Q: The target is a DnaA N-terminal domain-containing protein from an unclassified Niallia, possibly just one domain of it. The starting design is a 71-residue minibinder.

Target: MINNPTAESYKPIEKQRIEHALVNKDFIGAITLYKYSSLSKEEFIATVEPILTKNKPNTMNHLQDFVDKEVAASKKTNADILKEDEIWKEVLHLISTQISMPSFETWLKNTTCSIENNLVTVYCENEFQRDWLEERYTSLMLDCLNQVLPGASELTVTIKVSP

Starting binder: SPEEELKRQIEIAKKVLGRHSTQPEPLIRLIELYLQAGQKDSAMKLLNIGLNQFEDNEEAMKRLEKIKAAQ

Here is the predicted structure of the unmutated complex.
Amino acid sequence: MINNPTAESYKPIEKQRIEHALVNKDFIGAITLYKYSSLSKEEFIATVEPILTKNKPNTMNHLQDFVDKEVAASKKTNADILKEDEIWKEVLHLISTQISMPSFETWLKNTTCSIENNLVTVYCENEFQRDWLEERYTSLMLDCLNQVLPGASELTVTIKVSP
Amino acid sequence: SPEEELKRQIEIAKKVLGRHSTQPEPLIRLIELYLQAGQKDSAMKLLNIGLNQFEDNEEAMKRLEKIKAAQ
């Protein structure tokens, strides 16, 4: 079983970027990084609290209140979903409604993805599957991605064999 | 409709603010849009963050304090 590299490899980097923003007084940037991160609210607060509570307790309170009121509705709970895994599961669900079940199970069901900016990397098991996905399913993947992520800039799909 | 257009402008302003978080103008624009939409609570929450973030920016603080005083 190949692990989803985006879920486990993103959290240390996401925390570091948030910490950097906080140290530079970019509180709005820190909130934005949290909004699009894989972090739960509890993980975000745990990252923020050591930096702000002693030196800027009013800022800590305002930041927590803003996150609770303005961001939480757009984020899924940590217990429910990893961000990229949930997006890709929804895309796969949409694809499954538009092709035969044997085709879906043969070519798409076992795929995972990572999303970096506007680049969606879809991981598959072998070069034969990669070539088939590139030839036959790129347009469908893009169509379904655009339905799940309306308002994203132009997305690019690339397909790679998992390590 | 004017209400739907205002909601759309708010969503665009949120994206602009996220991309340019260190600039005071996108923040002030979003605060003004929230006030225009009657969302005073959202505007004041964002303003409070802005007052902390831009505390060393004299021009930005003057504008933010003026908005706060008008409420």

Where do they meet?

A: The target offers a hydrophobic patch around Phe27, Ile28 and Phe66. Lys25, Asp26 and Lys56 lie in loops nearby, while Thr59, His62, Asp65, Lys69 and Glu70 lie on helices. The binder mostly uses its third helix, helped by the first two and its loops. All structures and binding effects here come from prediction, not from laboratory measurement.

Q: Binder Lys45, in helix 3, lies against target Lys69 and forms a salt bridge with Asp65. How does Lys45Ala affect recognition of the target?

A: Predicted recognition looks essentially the same, so the starting binder remains the working design. The binder shifts, and the alanine rests on target Phe66. The salt bridge seems dispensable.

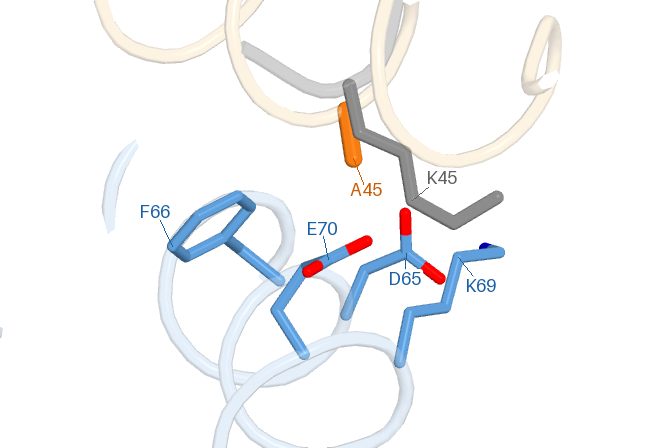
Lys45Ala near target Asp65, Phe66, Lys69 and Glu70, with the old side chain gray, the new one orange and target residues blue. Dashes in these pictures mark polar contacts in a single prediction; the description keeps to bonds found in a majority of the models.

Q: Suppose Asn48Thr + Ile49Trp + Glu55Trp is introduced. In helix 3, Asn48 touches target His62, and Ile49 touches His62 and Phe66. Glu55, in the next loop, pairs with target Lys25 and Lys56. What happens to binding?

A: It is predicted to weaken sharply, with no reliable placement of the binder. Tryptophan may be too large at 49 and cannot keep the salt bridges at 55, but the mutations' effects can't be separated.

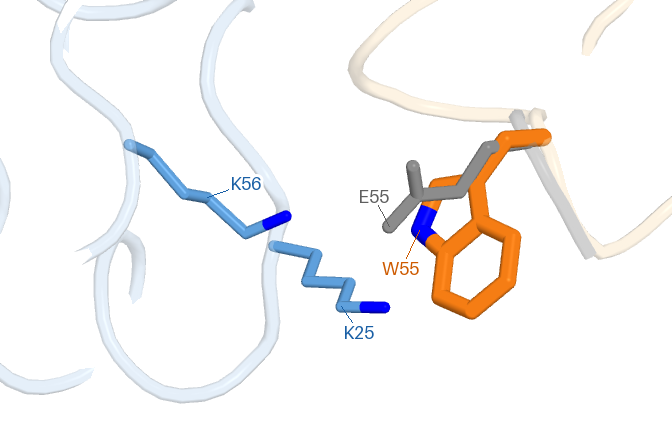
Glu55Trp, overlaid on the working design's pose, beside target Lys25 and Lys56.

Q: Gln53, in helix 3, lies along target residues 25 to 28 and hydrogen-bonds to Asp26 and the backbone of Phe27 and Ile28. Does changing it along with Lys45 and Ile49, as Lys45Tyr + Ile49His + Gln53Met, improve affinity?

A: No, predicted affinity drops steeply, and no dependable complex emerges. Methionine cannot reproduce the amide's hydrogen bonds, and histidine brings polarity next to target Phe66. Either could matter, as could the tyrosine.

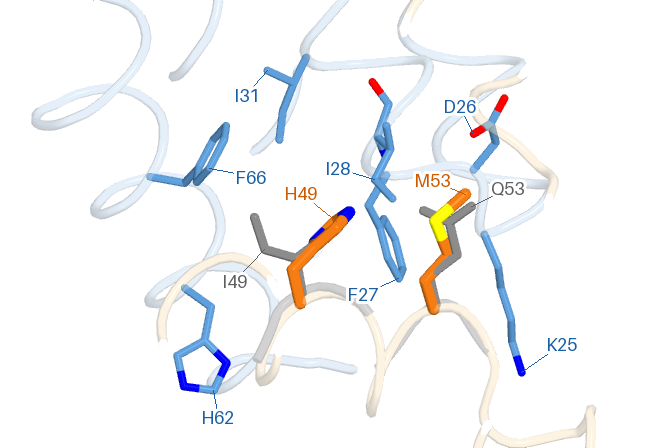
Gln53Met and Ile49His, overlaid on the working design's pose, near target Asp26, Phe27, Ile28, His62 and Phe66.

Q: Ser21, in the loop after helix 1, hydrogen-bonds to target Asp26 and touches Ile28. Is binding gained or reduced with Ser21Asp?

A: Greatly reduced in the prediction, which finds no convincing pose. This mutation acts alone. Its carboxylate would sit between a like charge on Asp26 and the hydrophobic Ile28, probably a poor fit with both.

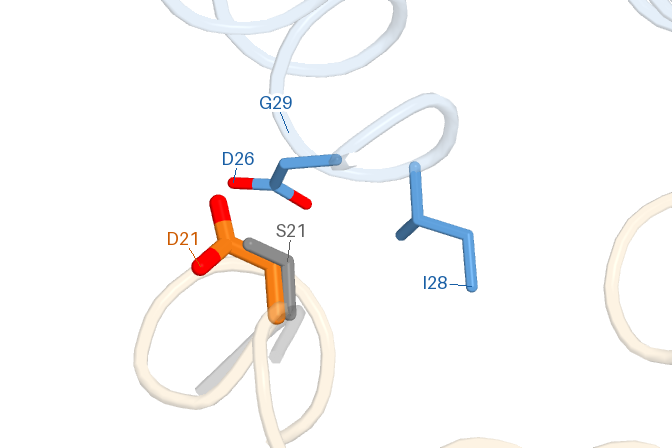
Ser21Asp, overlaid on the working design's pose, beside target Asp26, Ile28 and Gly29.

Q: Loop residue Thr22 rests on target Asp26, and Ser42 in helix 3 hydrogen-bonds to Glu70. Up, down or flat: binding after Thr22Asn + Ser42Lys + Gln53Phe?

A: Far down, as modelled, and the binder's position is uncertain. This mutant also removes the Gln53 amide that holds the target's backbone, which makes that loss a suspect, though an unproven one.

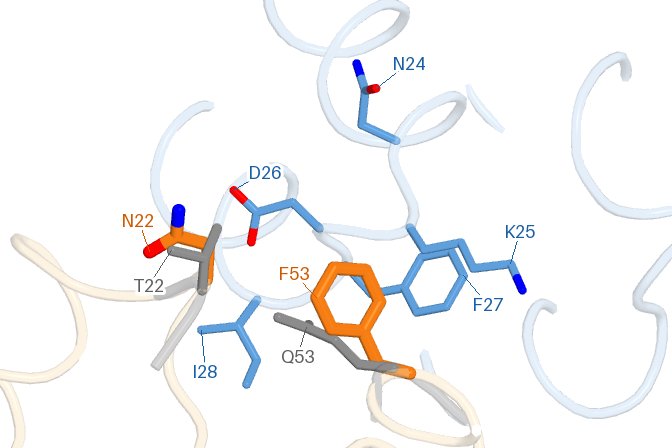
Gln53Phe and Thr22Asn, overlaid on the working design's pose, near target Lys25, Asp26, Phe27 and Ile28.

Q: How does Ser21Met + Thr22Tyr + Ser42Tyr affect recognition? It replaces the loop residues facing target Asp26 and the serine bonded to Glu70.

A: Predicted recognition suffers badly, with no trustworthy docking. Small side chains all become large together, so crowding is plausible, but its location is unclear.

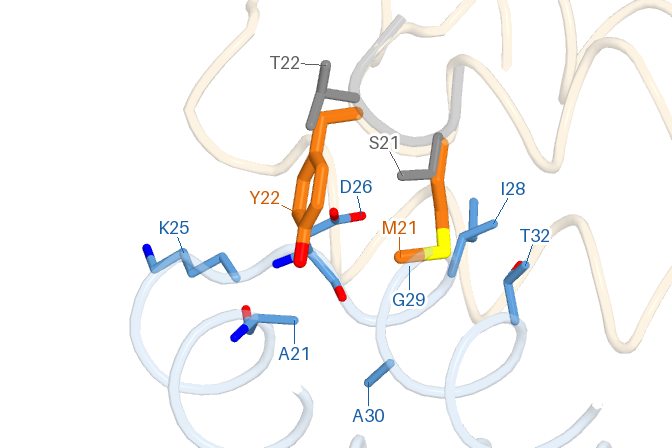
Ser21Met and Thr22Tyr, overlaid on the working design's pose, near target Asp26, Ile28, Gly29 and Thr32.

Q: Suppose Thr22Ala + Leu27His + Asn48Gln is introduced. Thr22 meets target Asp26, Leu27 in helix 2 meets Ile28, and Asn48 meets His62. What happens?

A: Probably little change in predicted binding. Ala22 only grazes Asp26, while His27 and Gln48 keep their predecessors' partners. In a shifted pose, binder Leu46 and Ile49 reach target Ile28 as Gln53 stops leaning on it, and Ser21 bonds to the backbone of Gly29. These rearrangements may offset one another.

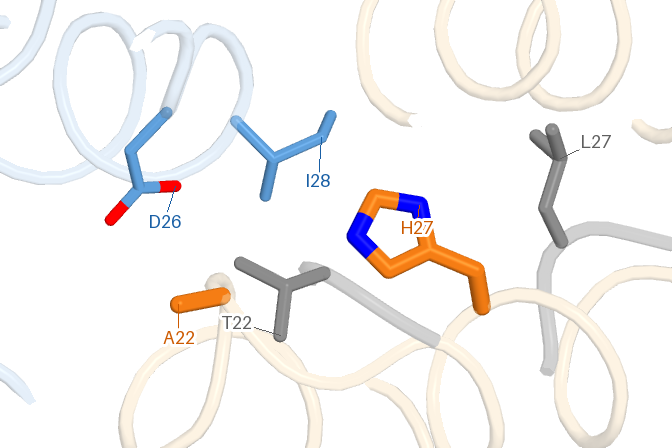
Leu27His and Thr22Ala beside target Asp26 and Ile28.

Q: Lys14, in helix 1, has no lasting contact with the target. Does Lys14Gln improve affinity?

A: Yes, predicted affinity improves, and this becomes the working design. The pose shifts, but glutamine makes no steady contact either, so the contacts don't explain the gain.

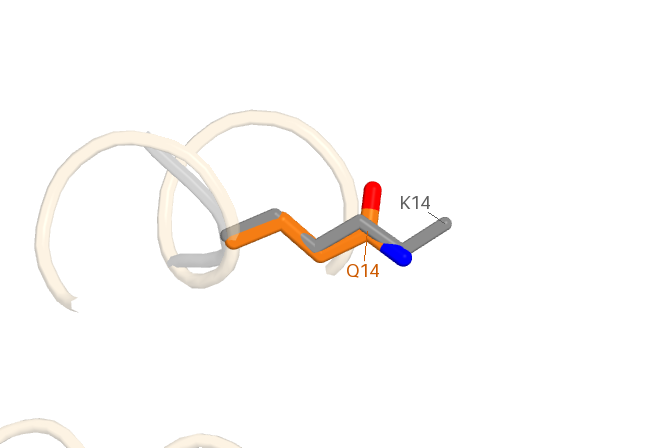
Lys14Gln, with no target residue close enough to be drawn.

Q: Leu27 touches target Ile28. In helix 3, Asp41 has no steady partner, while Asn52 lies against target Phe27 and Thr59 and hydrogen-bonds to His62. Is binding gained or reduced with Leu27His + Asp41Glu + Asn52Glu?

A: Neither; the prediction is about unchanged. His27 stays on Ile28, and Glu41 remains free. Glu52 keeps the packing and hydrogen-bonds to Thr59 instead, apparently a fair exchange.

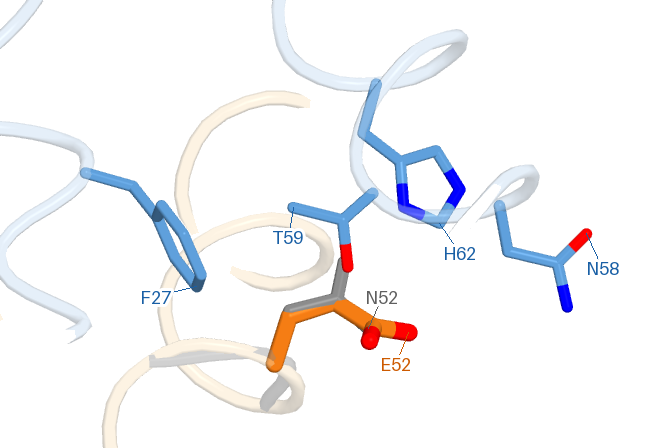
Asn52Glu among target Phe27, Asn58, Thr59 and His62.

Q: In the working design, Lys45 lies against target Asp65, Phe66, Lys69 and Glu70. Its neighbour Leu46 covers Phe66, and Leu27 meets Ile28. Up, down or flat after Leu27Met + Lys45Glu + Leu46Ala?

A: Predicted binding is far down. Met27 still reaches Ile28, but Ala46 hardly reaches Phe66, and Glu45 touches Lys69 while sitting near the like charge of Asp65. Binder Asn52 switches its hydrogen bond from His62 to Thr59. Uncovering the aromatic ring is a plausible cause, although Leu46Ala isn't tested alone.

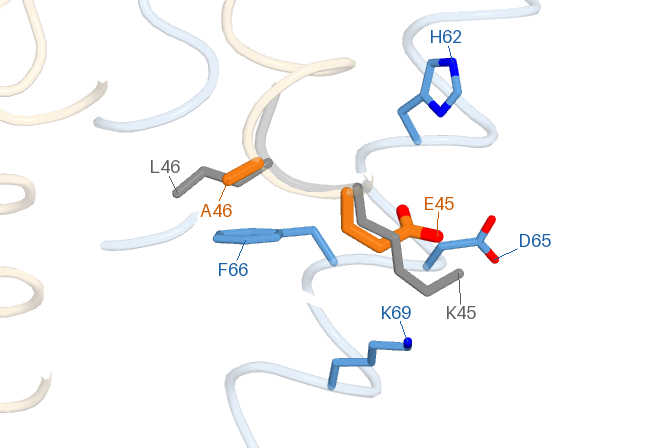
Lys45Glu and Leu46Ala near target His62, Asp65, Phe66 and Lys69.

Q: How does Lys45Ala + Asn48Asp + Asn52Phe affect recognition? Besides the lysine, it replaces the asparagines that meet target His62.

A: Predicted recognition suffers. The binder shifts, Ala45 rests on Phe66, and Asp48 scarcely meets His62. Phe52 lies against Thr59 and His62, without the hydrogen bond or the contact with Phe27. Lys45Ala alone is neutral in the starting binder, so suspicion falls on the other mutations.

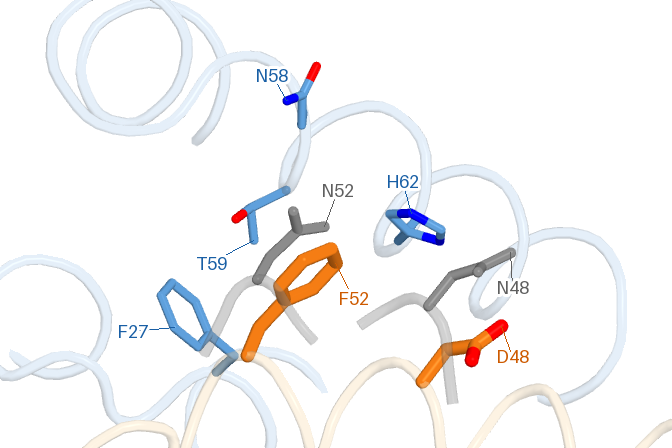
Asn52Phe and Asn48Asp near target Phe27, Asn58, Thr59 and His62.

Q: Suppose Arg19Glu + Asn52Trp + Glu55Gln is introduced. Arg19, in helix 1, has no stable partner, Asn52 bonds to target His62, and Glu55 pairs with Lys25 and Lys56. What happens?

A: Binding is expected to weaken greatly. The pose moves, and neither Glu19 nor Gln55 holds on to the target. Trp52 lies against Phe27, Lys56 and Thr59 but makes no hydrogen bond. The added bulk may be poor compensation for the lost polar links, particularly those to the lysines.

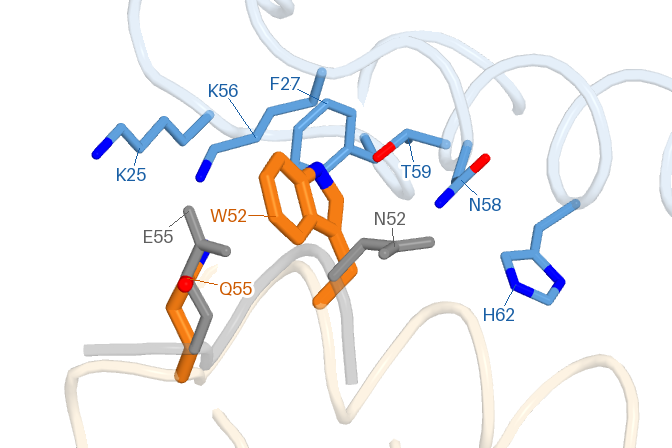
Asn52Trp and Glu55Gln near target Lys25, Phe27, Lys56, Thr59 and His62.

Q: Does Lys45Asp improve affinity? It reverses the charge facing target Asp65, Phe66, Lys69 and Glu70.

A: No, predicted affinity is steady. Asp45 pairs with Lys69, hydrogen-bonds to His62 and touches Phe66, though it is close to Asp65. The binder shifts so that its Tyr34 reaches Phe66 and Glu70, and its Gln39 bonds to Glu70. Meanwhile Ile49 leaves Phe66, and Asn52 loses Thr59 and His62. The gains and losses seem to cancel.

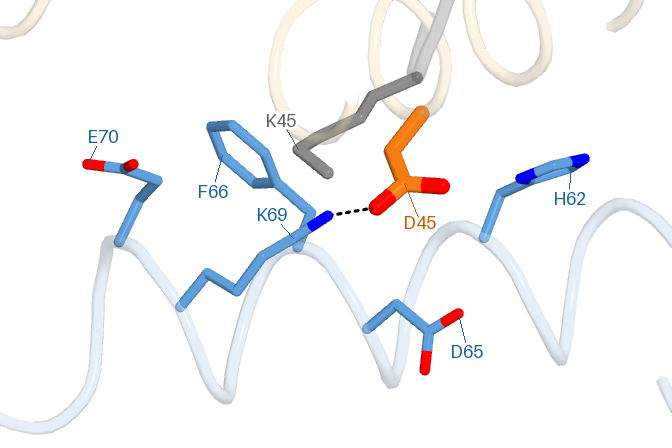
Lys45Asp among target His62, Asp65, Phe66, Lys69 and Glu70.

Q: Thr22 rests on target Asp26, Lys45 faces Asp65 and Lys69, and Asn52 meets Phe27, Thr59 and His62. Is binding gained or reduced with Thr22Lys + Lys45Asp + Asn52Glu?

A: Gained, by prediction, and these mutations join Lys14Gln in the working design. Lys22 lies against Asp26. Asp45 again engages His62 and Lys69, and in the shifted pose binder Tyr34 touches Phe66 and bonds to Glu70, while Ile49 leaves Phe66. Glu52 keeps Phe27 and Thr59 and takes over the Lys56 salt bridge from Glu55.

Each new charge has an opposite one nearby, which may explain the gain. Yet Lys45Asp is neutral alone, and Asn52Glu appears in another neutral mutant, so the credit stays with the combination.

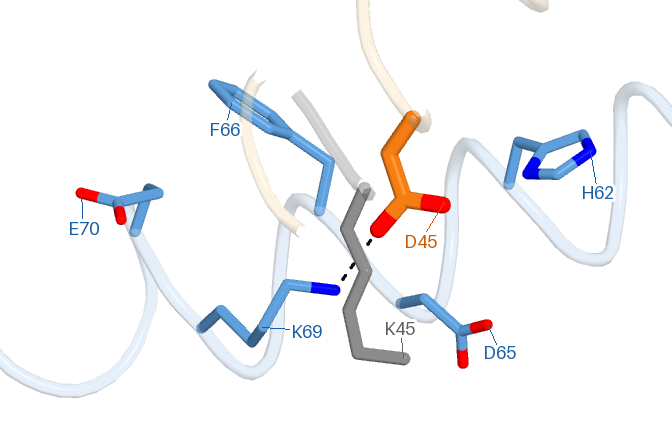
Lys45Asp beside target His62, Asp65, Phe66, Lys69 and Glu70.

Q: In helix 1, Lys15 has no steady contact and Leu17 touches target Ile28. Glu52 now pairs with target Lys56. Up, down or flat after Lys15Asn + Leu17Arg + Glu52Lys?

A: Far down in the prediction, with no credible pose. Arginine would bring charge to a hydrophobic contact, and Lys52 would face another lysine. Either could be responsible.

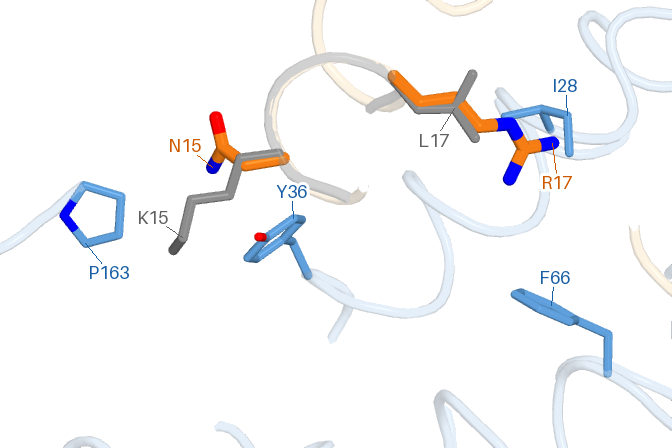
Lys15Asn and Leu17Arg, overlaid on the working design's pose, with target Ile28, Tyr36 and Phe66.

Q: How does Ser21Val + Asn48Phe + Glu55Asp affect recognition? Ser21 bonds to target Asp26 and touches Ile28, Asn48 meets His62, and Glu55 pairs with Lys25.

A: Predicted recognition looks much the same, so these are not kept. With the pose shifted, Val21 lies against Ile28 and Gly29, Phe48 stays on His62, and Asp55 preserves the salt bridge. The serine's hydrogen bond appears replaceable, suggesting that Ser21Asp suffers mainly from its charge.

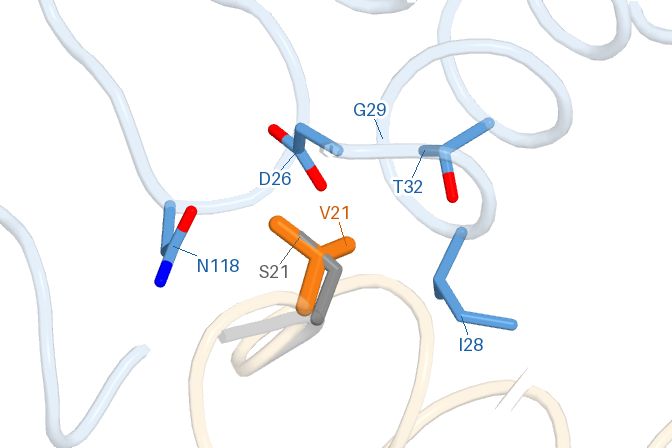
Ser21Val near target Asp26, Ile28, Gly29 and Thr32.

Q: Suppose Gln14Met + Leu17Phe + Gly18Tyr is introduced along helix 1. Gln14 only brushes target Glu70, Leu17 touches Ile28, and Gly18 hardly reaches Thr32. What happens?

A: Predicted binding improves, making this the working design. Met14 meets Phe66, and Phe17 spans Ile28 and Phe66. Tyr18 lies against Thr32, Lys35 and Tyr36, with a backbone hydrogen bond to Thr32. Binder Phe54 gains contact with Ile28, while Ile49 loses Phe27 and Ile28, and Asp41 no longer lies against Lys69. Together, the larger side chains probably cover hydrophobic surface that helix 1 previously left open.

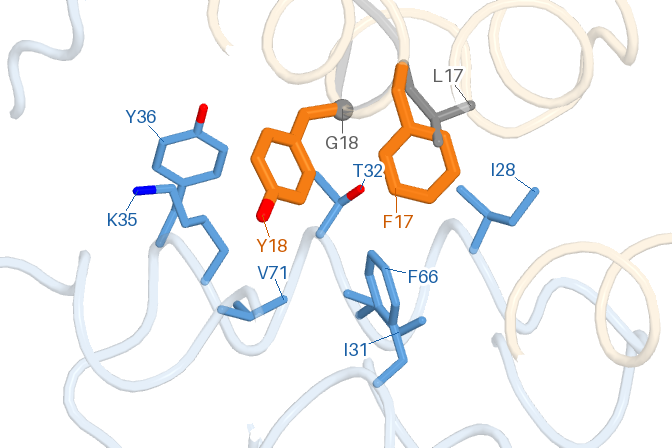
Gly18Tyr and Leu17Phe near target Ile28, Thr32, Lys35, Tyr36 and Phe66.

Q: Which design is best overall?

A: That one, which differs from the start by Lys14Met + Leu17Phe + Gly18Tyr + Thr22Lys + Lys45Asp + Asn52Glu. It is predicted to bind far better, and its interface is modelled with confidence.

Final binder: SPEEELKRQIEIAMKVFYRHSKQPEPLIRLIELYLQAGQKDSAMDLLNIGLEQFEDNEEAMKRLEKIKAAQ

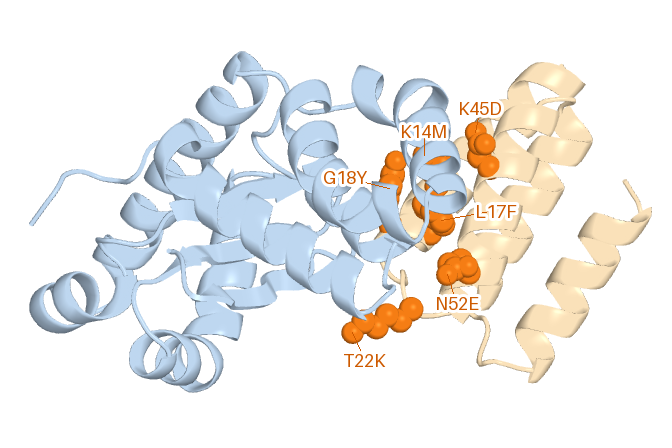
The final complex, with the target pale blue, the binder pale orange and side chains that differ from the start as orange spheres.

Q: What does this target want from a binder?

A: The predictions favor hydrophobic cover for target Ile28 and Phe66, supplied by binder Met14, Phe17, Leu46 and Phe54. Tyr18 extends the interface toward target Tyr36, and Ile49 lies against His62 and Leu63.

Around that core they favor matched polar groups: Gln53 for target Asp26 and the adjoining backbone, acids at 52 and 55 for Lys56 and Lys25, and Tyr34, Gln39 and Ser42 for Glu70. Lys22 and Asp45 suit the design in combination with Glu52, though both positions accept other residues, as do 27 and 48. Position 21 appears to suit something small and uncharged.

The clearest thing to avoid is aspartate at 21. The predictions also disfavor mutants that shrink Leu46, replace Ile49 or Gln53, put arginine at 17, put an aromatic or lysine at 52, or remove the acid at 55. Those warnings are less certain, because each rests on mutations made together.